Designing a minibinder against a NIPSNAP domain protein

The target was a NIPSNAP domain-containing protein from Pseudomonadota, and its binding site spanned helices and a neighbouring strand. The binder was a helical miniprotein of 86 residues.

Target sequence: MIIEKRTYTLHPGKTQEFLAIYEAEGLALHTKHLNMLGYFVSDIGPLNQVITMWGYKDMAERDELRAKLYAEPAWIAFGPKTTGYIQKMESMIMKPTSFSPIR

Starting binder: SSPADRARLDRALRRFLREEKGMSGEEVEAFMREARERARRSLMVRSARDLALRAVAAGDDDEAAEVLVSVVEMARLMSKYGDDFP

Computed backbone of the complex, before any changes:
């Protein structure tokens, strides 16, 4: 398994509005195609962040599943609705250690 | 997609950028180059272009242009490795 961690830094005060539109319009499509391992908001520490984690067998599966997601017209229509909330997006591809509960 | 659909989308994009975004001819051409380059490297932008091509084929030229321009503008916010929607 490989794990993609995505971190979104949102504008101050915009996290709950972002989560609401994501839950209403993006979540079902996202989880239909991708394996969500976790979806978190920062509480203490760096503020205004959404941190999400996604599992794939390998990079080939990631490419395949993302292509299916992006073929959904509703997904393409959803994305631009988020631009008012997001300051920055970061992504990291990670390998679990042998002792990770997620591996 | 057909050459005719690609040409129709190009015309719709150029019209939208000039009329709705107030771009000069030079700014329009720079945007068109950016959109092509991003579509080559970005699944998100390429998928939005493919959707826009289907929309112009259905006669929805203004909607096609608006969606594609919005997705290109969104792609500017993303890091080198994060070209996906949330």

In the starting model, the binder's third helix lay against target R66, A67, Y70, P73 and I76. Its fourth helix covered target G79, P80 and T83, and its tail reached target M89. All structures and binding effects described here were computed, not measured. Substitutions always refer to the binder.

1. L43->K and P86->D replaced a leucine that rested on target R66, A67 and Y70 and the terminal proline, which touched target M89. Together they were predicted to impair binding. The design could not be placed reliably on the target. Charging two nonpolar contacts may have been costly, but their effects could not be separated.

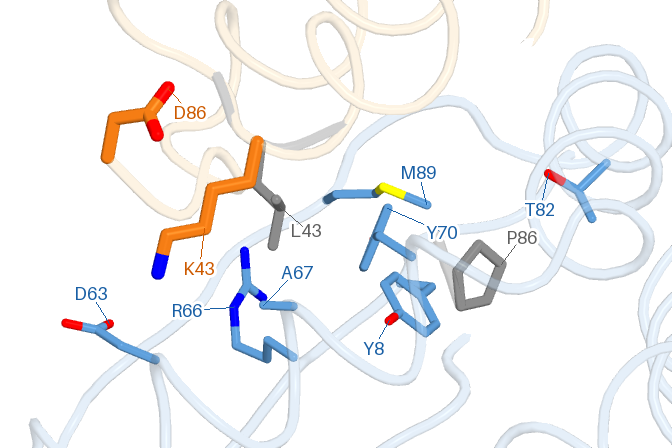
L43->K and P86->D are overlaid on the earlier pose near target R66, Y70 and M89, with old side chains gray, new ones orange and target residues blue. In every panel, a dashed line is a polar contact in that particular model; the text goes by what most predictions agree on, which may be fewer bonds.

2. S70->V changed a fourth-helix serine facing target P80, and D83->N changed a tail residue with no stable contact. Predicted affinity decreased sharply, and no dependable pose emerged. The branched valine may have crowded the target proline, although the lost charge could also have mattered.

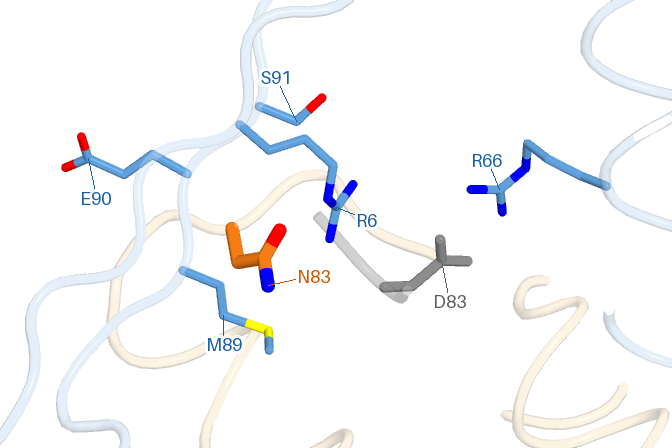
D83->N is overlaid on the earlier pose near target R6, R66 and M89.

3. M74->I altered a methionine lying across target G79 and T83, and came with D83->L in the tail. Modelled affinity sank below the running best, still the starting binder. The pose was too uncertain for contacts to explain the loss.

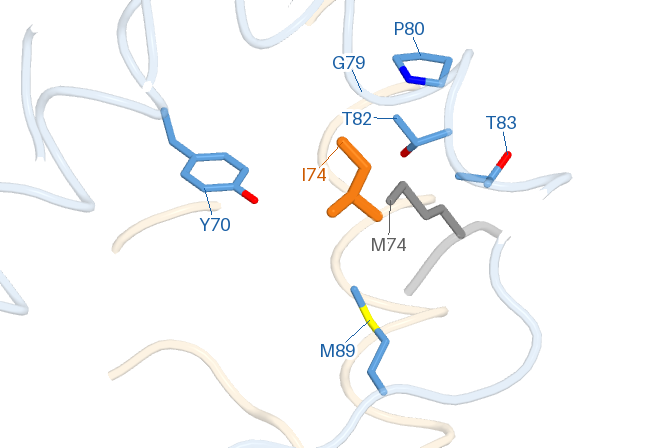
M74->I is shown with target G79, P80 and T83.

4. S70->A removed only the hydroxyl from the serine against target P80. The prediction was a better binder, and this design became the running best. Alanine kept the same contact. Its methyl group probably suited the nonpolar proline ring better, and alanine also favors helix formation.

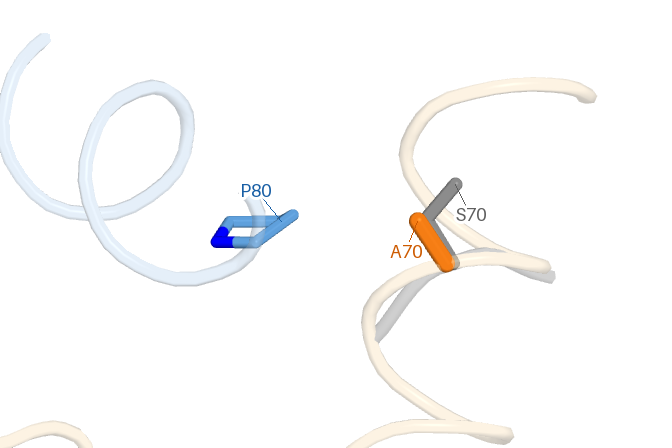
S70->A is shown beside target P80.

5. Y81->L replaced a tail tyrosine that leaned on target E90. It had essentially no effect on predicted binding and was not kept. The pose shifted: the leucine met target I86 and Q87 and formed a backbone hydrogen bond with target M89, while further contacts appeared elsewhere. Additional contacts thus did not guarantee improvement.

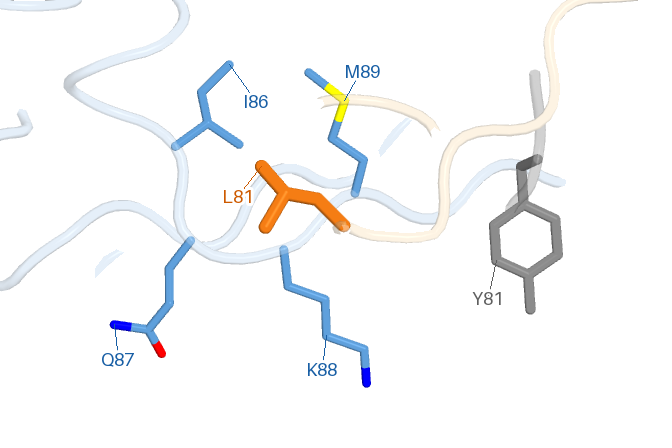
Y81->L is shown in the new pose with target I86, Q87 and M89.

6. L43->K and M78->R put positive charges at positions that had touched target R66, A67 and Y70, and target M89, respectively. Computed affinity fell far below the running best, and the model found no reliable placement. Both substitutions gave up hydrophobic side chains, and the lysine may also have been repelled by target R66.

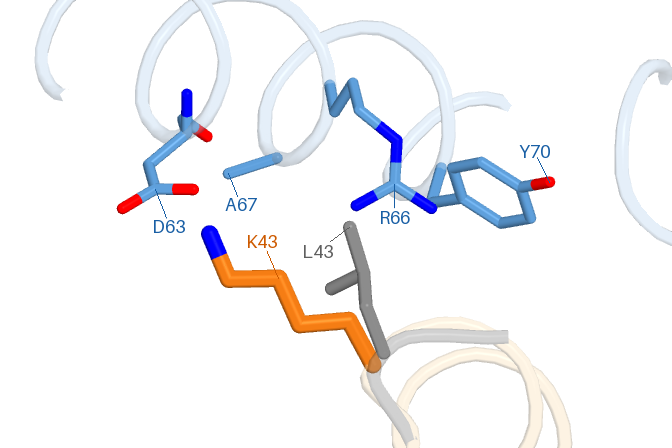
L43->K is overlaid on the earlier pose beside target R66, A67 and Y70.

7. V71->H changed a valine on target P80, and P86->D replaced a proline that by then nestled among target Y8, F18, T82, I86 and M89. Predicted affinity rose above the running best, and both were carried forward. The histidine touched target I76 and P80 and hydrogen-bonded to the backbone of the former. The aspartate, though close to target E4, formed a salt bridge with target R66 and hydrogen bonds with target Y8 and Y70. Binder L77 and S79 gained backbone hydrogen bonds to target M89. Either substitution could have driven the gain, but the result hinted that lysine had been the liability in design 1.

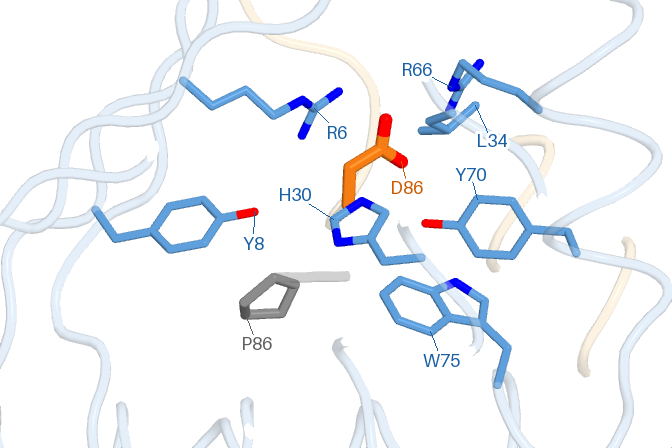
P86->D is shown in the new pose with target R6, Y8, R66 and Y70.

8. L43->R alone replaced the leucine resting on target R66 and Y70. The prediction was a much poorer binder. Arginine touched target A67 and Y70 but no longer target R66, suggesting that a positive charge was a poor replacement for hydrophobic packing beside that arginine.

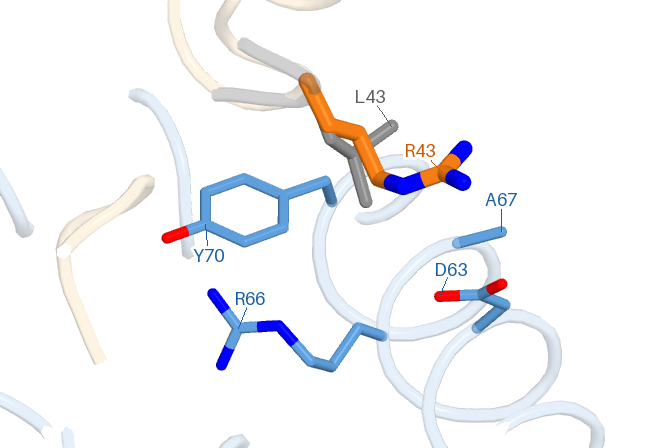
L43->R is shown with target D63, R66, A67 and Y70.

9. S47->R, L77->M, M78->L and D84->S came together. The serine had touched target Y70, the leucine target T83, I86 and M89, and the methionine target M89; the aspartate had a salt bridge to target R66. The set was predicted to impair binding severely, and no trustworthy pose remained. Crowding at target Y70 and removal of the salt bridge were both plausible causes.

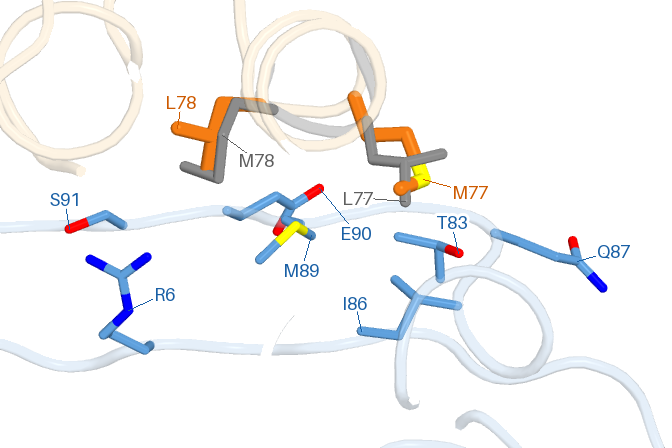
L77->M and M78->L are shown with target T83, I86 and M89.

10. A70->I and M78->I changed the contacts with target P80 and M89, Y81->F changed a residue with no steady partner, and D83->Y replaced an aspartate now salt-bridged to target R6, R62 and R66. Expected affinity decreased greatly. Both isoleucines kept the old partners and the phenylalanine reached target E90, but the new tyrosine touched only target M59. The lost salt bridges probably hurt, as may extra bulk against target P80.

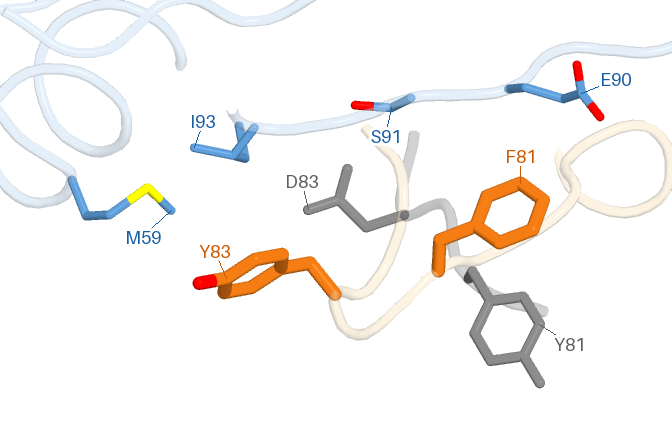
D83->Y and Y81->F are shown in the new pose with target M59, E90 and S91.

11. L77->E replaced the leucine that lay on target T83, I86 and M89 and shared a backbone hydrogen bond with the last. Modelled affinity dropped below the running best. The glutamate held no stable contact, the pose shifted, and binder S79 also lost its backbone bond to target M89. The leucine had probably anchored the start of the tail against the strand.

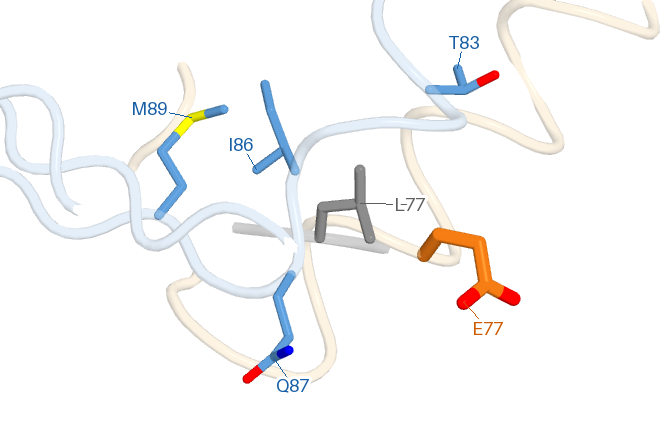
L77->E is shown with target T83, I86, Q87 and M89.

12. G82->Y, D83->Y, D84->E and D86->Y rebuilt the tail, where the glycine had grazed target S91 and all three aspartates had salt bridges to target R66. The design was predicted to be a poorer binder. Binder Y82 settled on target S91, but binder Y83 made only glancing contacts, and binder E84 and Y86 made no lasting ones. Aromatic bulk apparently could not replace the charge pairing.

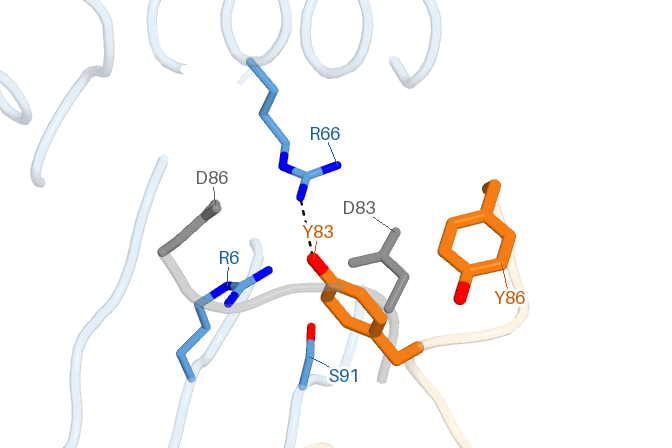
D86->Y and D83->Y are shown in the new pose with target R6, R66 and S91.

13. H71->V, M78->I and G82->N changed residues at target I76 and P80, M89, and S91, respectively, while F85->A cut back a ring surrounded by target Y8, W75, F78, G79, T82 and M89. They strongly impaired predicted binding. Valine retained only target P80, isoleucine stayed on target M89, asparagine brushed it, and alanine made just a backbone hydrogen bond to target R6. Backbone pairing with target M89 disappeared. Emptying the hydrophobic pocket was a likely contributor, though it was not tested alone.

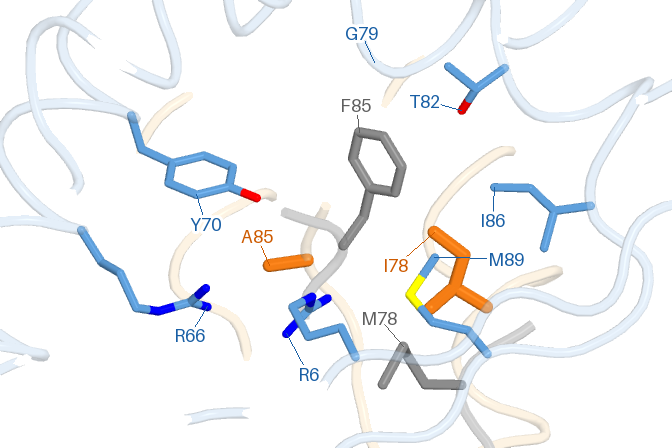
F85->A and M78->I are shown with target R6, G79, T82 and M89.

14. A30->E lay away from the interface, S47->A and L51->Y changed third-helix contacts with target Y70 and I76, and G82->S replaced the glycine skimming target S91. Predicted affinity increased, and all four entered the running best. Alanine stayed on target Y70, tyrosine spanned target P73 and I76, and serine touched target E90 and S91, hydrogen-bonding to the latter's backbone. The glutamate found no steady partner. Broader packing and the new bond may have outweighed the loss of binder H71's hydrogen bond and of binder L77's contact with target T83.

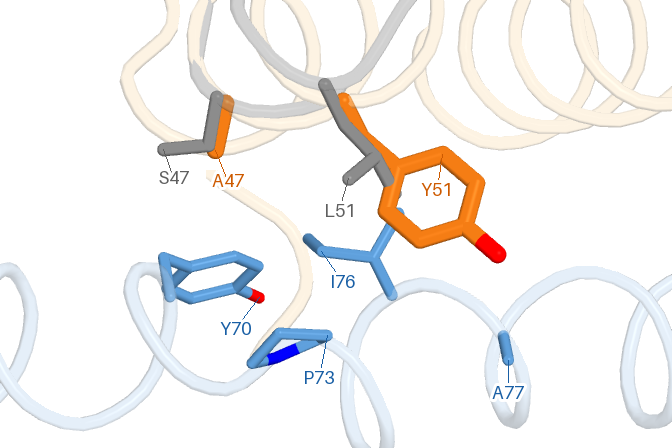
L51->Y and S47->A are shown with target Y70, P73 and I76.

15. M74->S shortened the methionine on target G79 and T83, and D86->V removed an aspartate now paired with target R6. Computed affinity sank below the running best. Serine only grazed target T83 and M89, and valine scarcely reached target R66. Lost packing, the lost salt bridge or both could have been responsible.

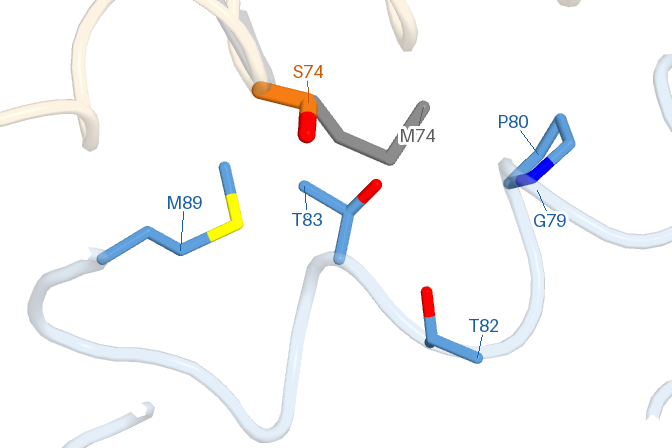
M74->S is shown with target G79, T83 and M89.

16. L43->R was made in the updated binder, where the leucine touched target R66, A67 and Y70. The prediction was a poorer binder than the running best. This time arginine kept target R66 and A67 but lost target Y70. Although the contacts differed from design 8, both suggested that this patch preferred an uncharged, hydrophobic side chain.

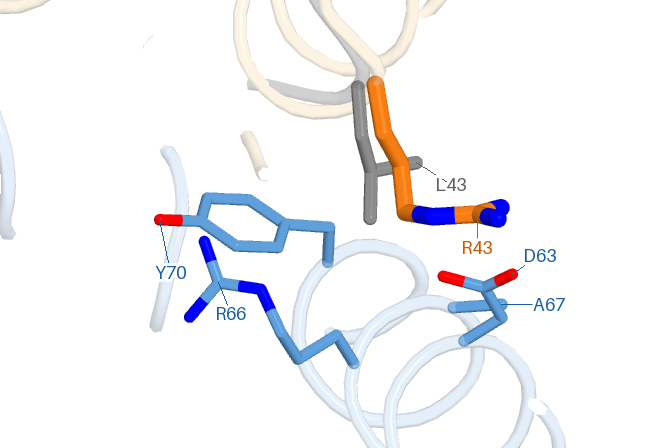
L43->R is shown beside target R66, A67 and Y70.

Design 14 was the best overall and was predicted to bind far better than the start. It carried A30->E, S47->A, L51->Y, S70->A, V71->H, G82->S and P86->D.

Final binder: SSPADRARLDRALRRFLREEKGMSGEEVEEFMREARERARRSLMVRAARDYALRAVAAGDDDEAAEVLVAHVEMARLMSKYSDDFD

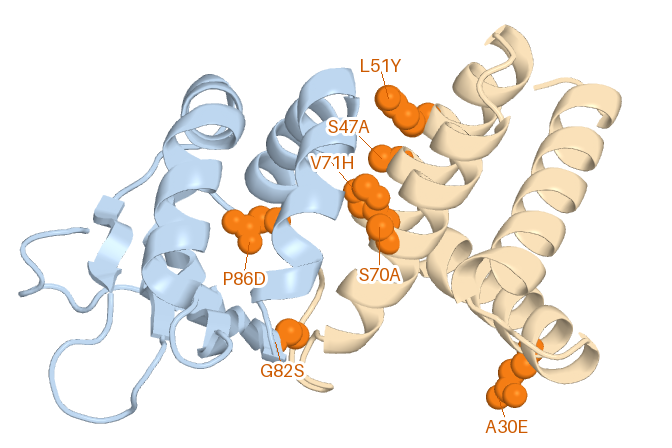
The final complex is shown with the target pale blue, the binder pale orange and side chains that differ from the start as orange spheres.

Against the target's helices, the predictions favored close, largely nonpolar packing. Single substitutions supported binder L43 beside target R66 and Y70, and the small binder A70 against target P80. Binder A47 on target Y70, Y51 and H71 around target I76, and M74 over target G79 and T83 also belonged to the best design, but their support came only from combined changes.

Along the target's strand, the predictions favored hydrophobic binder L77 and backbone hydrogen bonds from binder L77 and S79 to target M89. With less certainty, they favored a tail with methionine at 78, serine at 82, phenylalanine at 85, and aspartates at 83, 84 and 86 available to the target's arginines. They disfavored positive charge at binder position 43 and negative charge at 77, as well as designs that put branched side chains at 70 or stripped the tail of its acidic groups.